# Refining a minibinder against an HD domain protein

The target is an HD domain-containing protein from Methylocystaceae, and the sequence used here may be a single domain of it. The binding site combines helical surface with neighboring loops, mixing nonpolar side chains with acidic and basic ones.

Target sequence: MSTIDRAIEIATEAHAGQTDKAGEPYILHPLRVAACLPEGEARIVGVLHDVVEDTPWTIEQLRAEGFSEAVLAGVDAVTRRDGESYGDFIVRAGRDPIGREVKIADLADNMDLSRLTEVTEKDRRRRVKYQGALALLS

The binder is an 82-residue miniprotein that meets this site with its second and third helices.

Starting binder: MEESEEVKEIIKFLKELAKSENGADALLDVVEEVVKIFKNVREKSDDPEEKKKFEVFYRRLMQKIHELFAEIIKRRRREEER

All structures here are models, and every effect on binding is predicted from their interfaces rather than measured. Each mutant is built on the best design so far, the current lead, and compared with it.

## 1. Y58F and F69Q

With Y58F and F69Q in helix 3, predicted affinity decreases. F58 rests against target R32, which the tyrosine only grazed. F69 covered target I8 and L31, whereas the polar Q69 reaches only I8. Losing that nonpolar contact may be costly, but the two replacements cannot be separated. The starting design remains the lead.

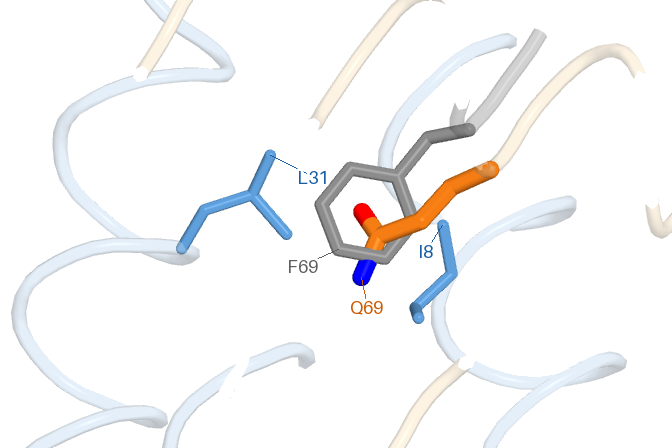
F69Q beside target I8 and L31, with the old side chain gray, the new one orange and target residues blue, as in every close-up. Dashes in these pictures mark polar contacts in a single prediction; the text follows the consensus of the predictions, so the two can differ.

## 2. E55I

E55I, also in helix 3, increases predicted affinity. The glutamate had no stable partner, while isoleucine packs against T117 in a target loop, and binder Y58 now leans on target R115. A branched nonpolar side chain probably suits the methyl group of threonine. This mutant becomes the current lead.

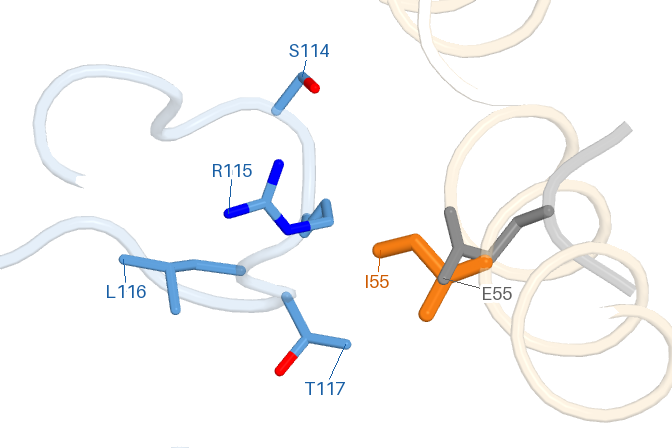
E55I with target S114, R115, L116 and T117.

## 3. L28M and Y58K

Pairing L28M in helix 2 with Y58K scores far below the current lead. Methionine keeps target L31, A35 and R43, trading I4 for I8 and A34. In the lead, Y58 hydrogen-bonds to target R32 and packs against R115; lysine loses the bond and hardly reaches R115. A positive charge near these arginines is a plausible, though untested, cause.

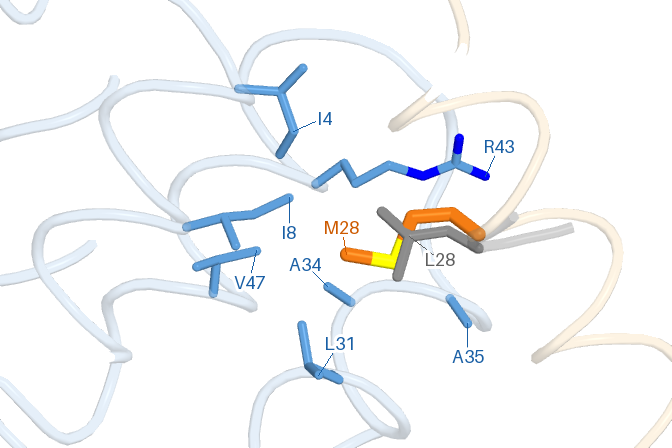
L28M among target I4, I8, L31, A34, A35, R43 and V47.

## 4. R59V and R76I

R59V and R76I together cause a large decrease in predicted affinity. These helix 3 arginines formed salt bridges with target E24 and D5, respectively. Valine and isoleucine touch the same acids but cannot balance their charge, which may explain the loss. Each replacement's share is unknown.

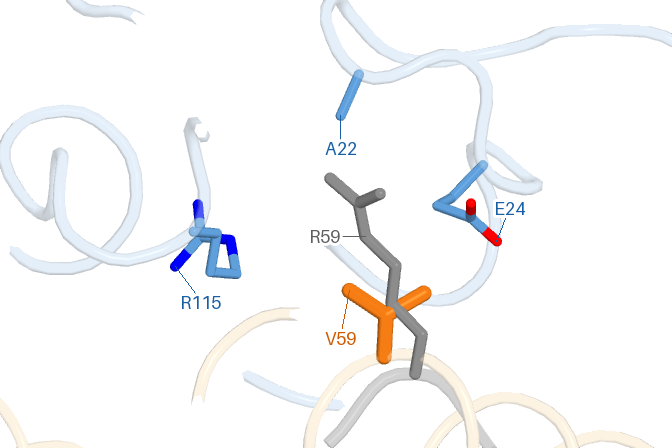
R59V with target A22, E24 and R115.

## 5. L28F

L28F scores about level with the current lead and is not kept. The ring retains leucine's contacts with target I4, L31, A35 and R43 and adds I8, A34 and V47. This largely nonpolar patch appears to have room to spare, but touching more of it brings no computed gain.

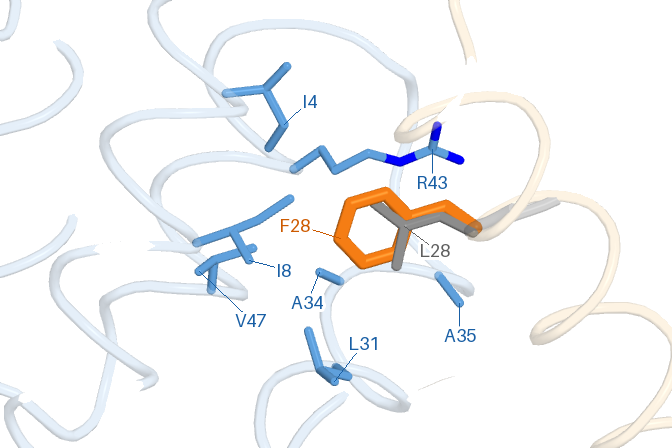
L28F among target I4, I8, L31, A34, A35, R43 and V47.

## 6. E32L

E32L, in helix 2, leaves predicted affinity essentially unchanged. Leucine lies against target A35 and C36 just as glutamate did, suggesting that this contact does not depend on the charge. The lead keeps E32.

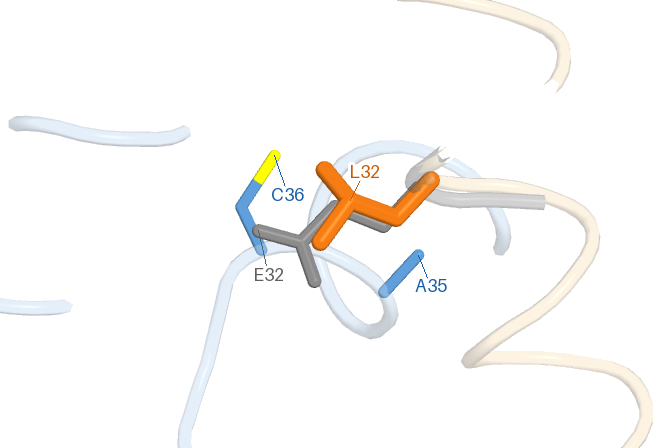
E32L against target A35 and C36.

## 7. D25K and L28R

The combination of D25K and L28R is strongly disfavored by the calculation, and no reliable binding pose emerges. In the lead, D25 in helix 2 makes both a salt bridge and a backbone hydrogen bond with target R43. Lysine there could repel R43, while arginine at 28 would bring charge into a mostly nonpolar patch.

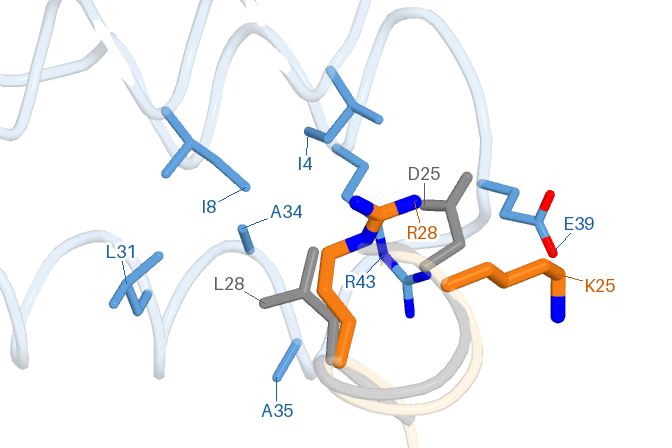
L28R and D25K, overlaid on the lead's pose, with target I4, L31, A35, E39 and R43.

## 8. E32V and F69W

With E32V and F69W, predicted affinity decreases sharply, and the binder's placement becomes uncertain. Tryptophan may be too bulky where F69 met target I8 and L31. Valine, which suits helices less well than glutamate or leucine, could also disturb the contact with target A35 and C36.

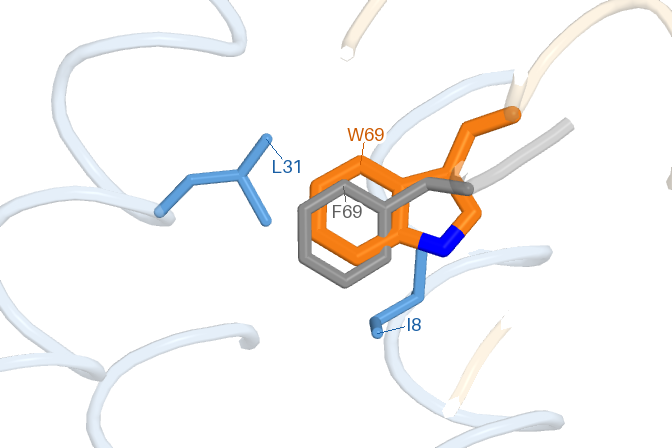
F69W with target I8 and L31.

## 9. D25F and R42W

D25F with R42W, both in helix 2, scores far below the current lead and yields no dependable pose. Phenylalanine cannot form the salt bridge to target R43. Tryptophan displaces an arginine that packed against target S114 and hydrogen-bonded to its backbone. Either replacement could be responsible.

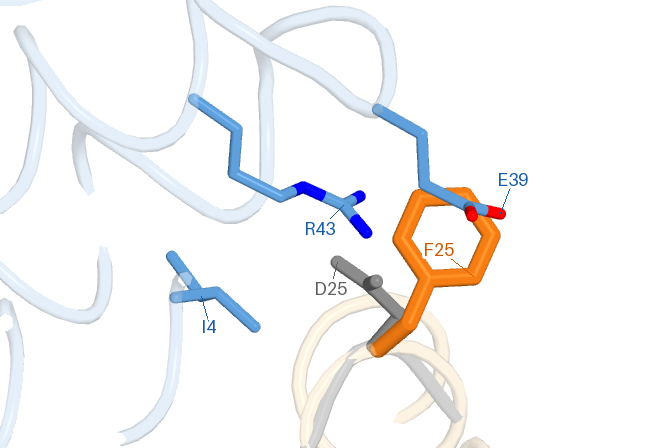
D25F, overlaid on the lead's pose, with target I4, E39 and R43.

## 10. I55T and R77Y

I55T plus R77Y brings a steep decrease in predicted affinity. The smaller, more polar threonine loses the packing against target T117. Farther along helix 3, Y77 packs against target E9 and hydrogen-bonds to it, replacing a salt bridge. Both changes could contribute.

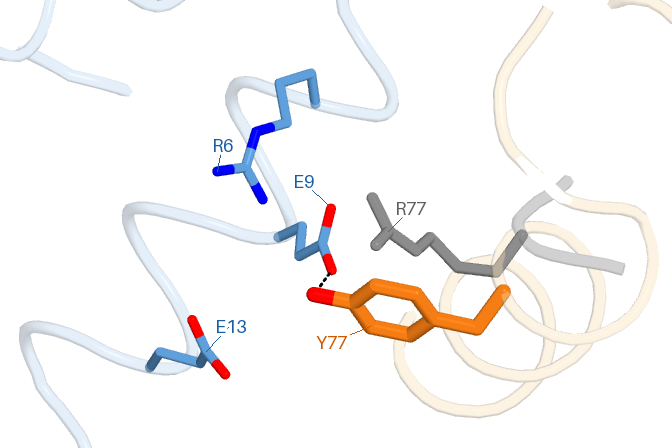
R77Y with target R6, E9 and E13.

## 11. D25Y and Y58S

The calculation heavily disfavors D25Y with Y58S and cannot place this mutant reliably. Tyrosine at 25 lacks the charge that paired with target R43. Serine at 58 retains a hydroxyl but is probably too short to reach target R32 or cover R115.

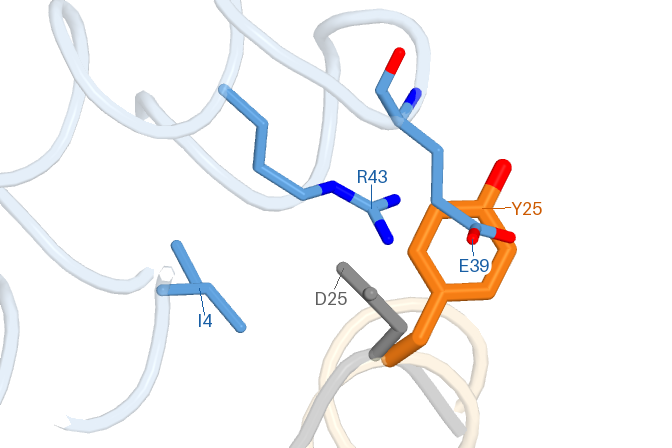
D25Y, overlaid on the lead's pose, with target I4, E39 and R43.

## 12. Y58I

Y58I on its own scores below the current lead. Isoleucine makes no lasting target contact, giving up both the hydrogen bond to R32 and the packing against R115. The position seems to need tyrosine's reach and polar tip, beyond mere hydrophobicity.

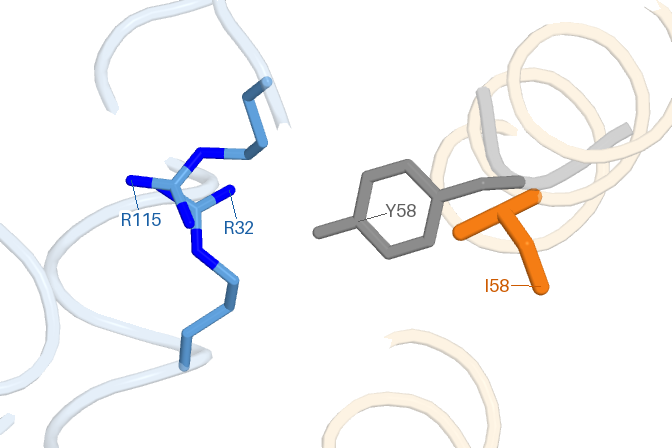
Y58I with target R32 and R115.

## 13. K39E and R42G

With K39E and R42G in helix 2, predicted affinity increases. Binder K39 only brushed target D112 and S114; E39 packs against D112 despite their like charges. G42 loses the hydrogen bond to target S114 and scarcely touches it. These contacts do not explain the gain. Elsewhere, binder I55 adds packing against target R115 and R77 gains a salt bridge to target E13. Neither replacement can be credited alone, and both enter the current lead.

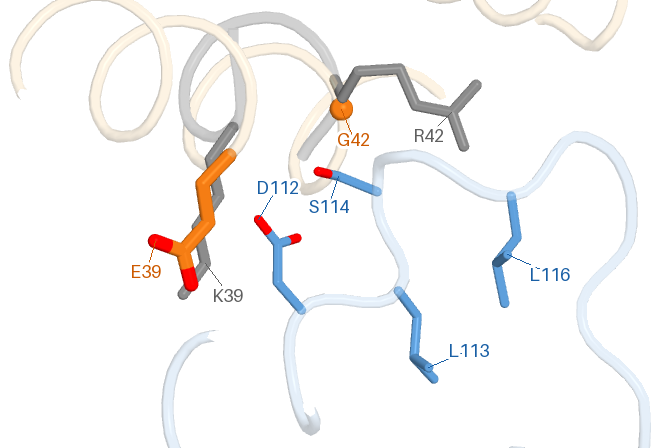
R42G and K39E with target D112, L113, S114 and L116.

## 14. R59F

R59F decreases predicted affinity. Phenylalanine touches target E24, L28 and R115 but forfeits the salt bridge to E24, and binder H66 loses its packing against target P25 and L28. The wider contact apparently fails to compensate, so R59 stays.

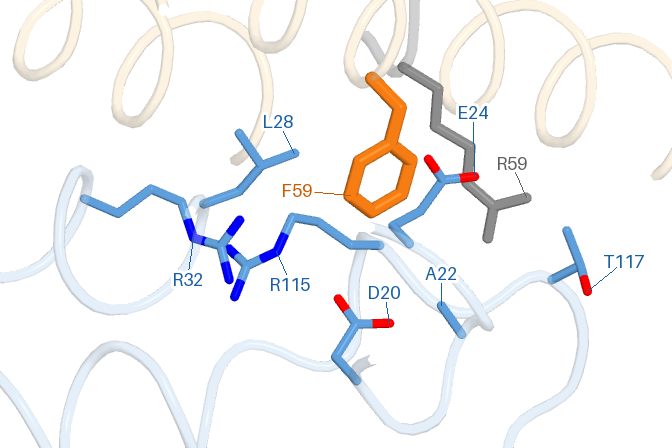
R59F with target E24, L28, R115 and their neighbors.

## 15. Q63R

Q63R, in helix 3, makes little difference to predicted affinity and is not adopted. Glutamine had no consistent contact, while arginine forms a salt bridge with target E24. Because binder R59 already pairs with that acid in the lead, a second partner may add little.

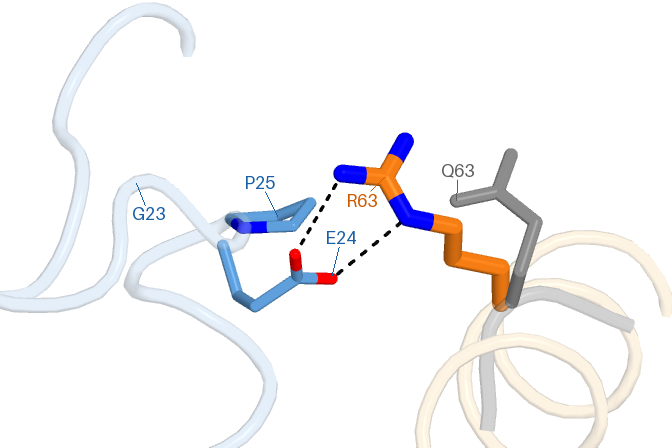
Q63R with target G23, E24 and P25.

## 16. G42I and R59F

Combining G42I with R59F scores far below the current lead, with no trustworthy pose. R59F alone cost less and still gave a defined complex, so G42I appears to add to the loss in this pairing. Its branched side chain may crowd the target loop around S114.

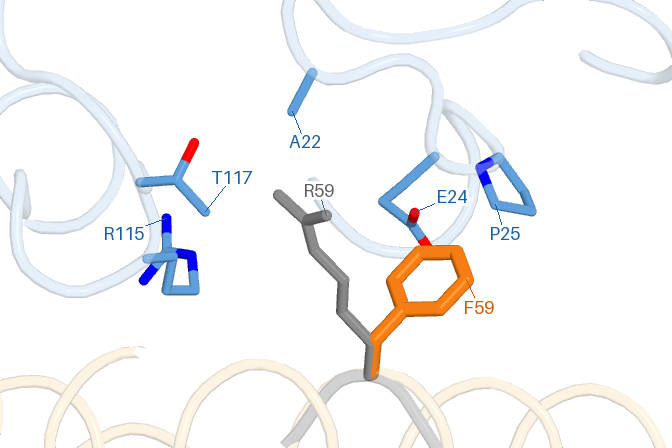
R59F, overlaid on the lead's pose, with target A22, E24, P25, R115 and T117.

## 17. E32L and R76H

E32L with R76H is neither favored nor disfavored by the calculation, so the lead stands. L32 again meets target A35 and C36. R76 touched target M1 and formed a salt bridge with D5; histidine packs against D5 and hydrogen-bonds to it, which seems an adequate substitute.

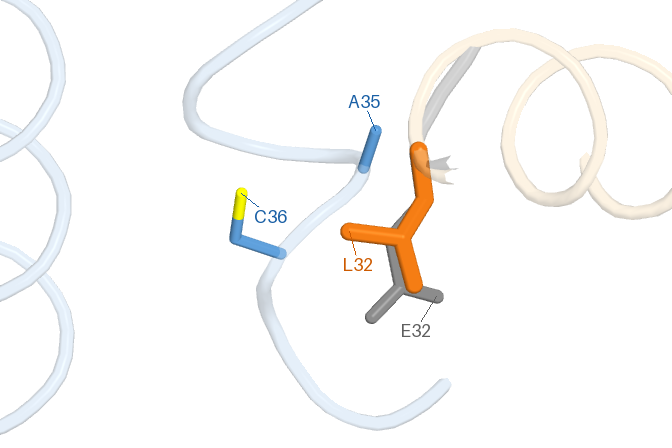
E32L against target A35 and C36.

## 18. Y58H and E80Q

For Y58H with E80Q, predicted affinity decreases. Histidine preserves the packing against target R115 but not the hydrogen bond to R32. Near the binder's C-terminus, Q80 loses glutamate's contact with target M1. The result is consistent with a preference for tyrosine at 58, although E80Q may share the cost.

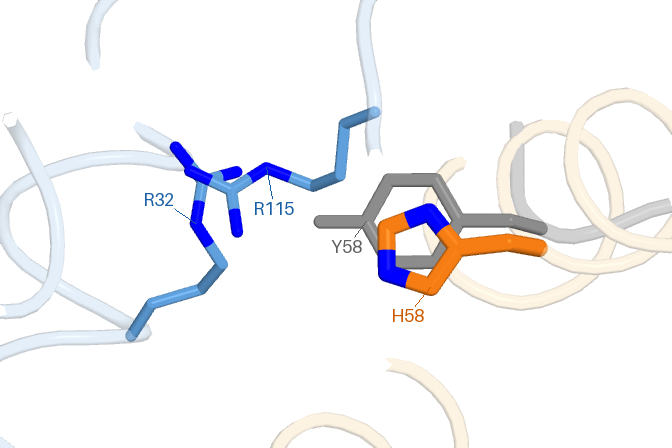
Y58H with target R32 and R115.

## 19. D25L

D25L scores far below the current lead, and the model finds no convincing pose. Leucine is close to aspartate in shape but cannot form its salt bridge with target R43. This single replacement suggests that the pairing anchors helix 2, despite the like charge of nearby target E39.

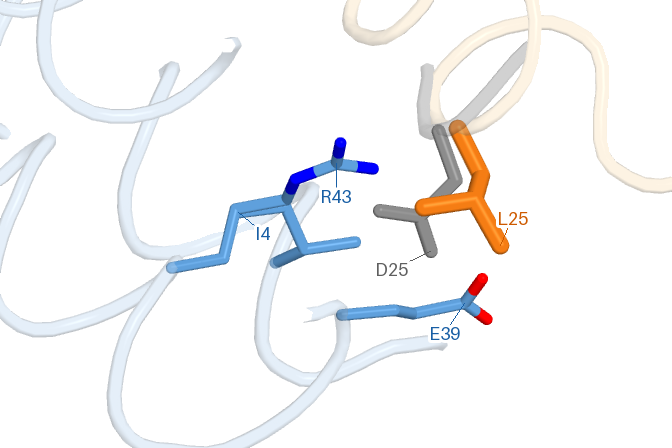
D25L, overlaid on the lead's pose, with target I4, E39 and R43.

## The resulting design

The best design overall is mutant 13, carrying K39E, R42G and E55I. It scores above the starting binder, and its interface is predicted with confidence.

Final binder: MEESEEVKEIIKFLKELAKSENGADALLDVVEEVVKIFENVGEKSDDPEEKKKFIVFYRRLMQKIHELFAEIIKRRRREEER

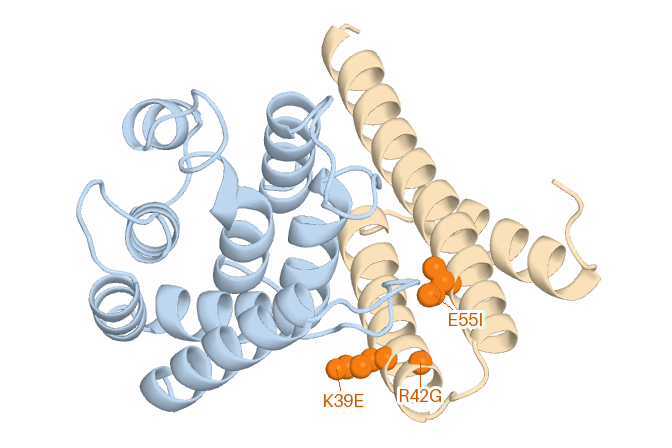
The final complex, with the target pale blue, the binder pale orange and side chains that differ from the start as orange spheres.

## What this target wants from a binder

On binder helix 2, the predictions favor aspartate at 25, joining D29 in pairing with target R43. Position 28 takes leucine or phenylalanine against target I4, L31 and A35, and position 32 accepts glutamate or leucine. E39 and G42 are favored as a pair, for reasons that remain unclear.

On binder helix 3, they favor isoleucine at 55 against target T117, tyrosine at 58 for target R32 and R115, and arginine at 59 for target E24. Position 76 accepts arginine or histidine opposite target D5. F69 on target I8 and L31, and R77 facing target E9 and E13, look worth keeping, though each was replaced only alongside another residue. Binder V31, V35, M62, H66 and I73 provide further packing that no mutant tests.

The calculations argue against removing the acid at 25, shortening the side chain at 58, or trading the salt bridge at 59 for nonpolar contact. Less certainly, they disfavor arginine at 28 and bulky nonpolar residues at 42. Extra contacts alone do not reliably raise predicted affinity.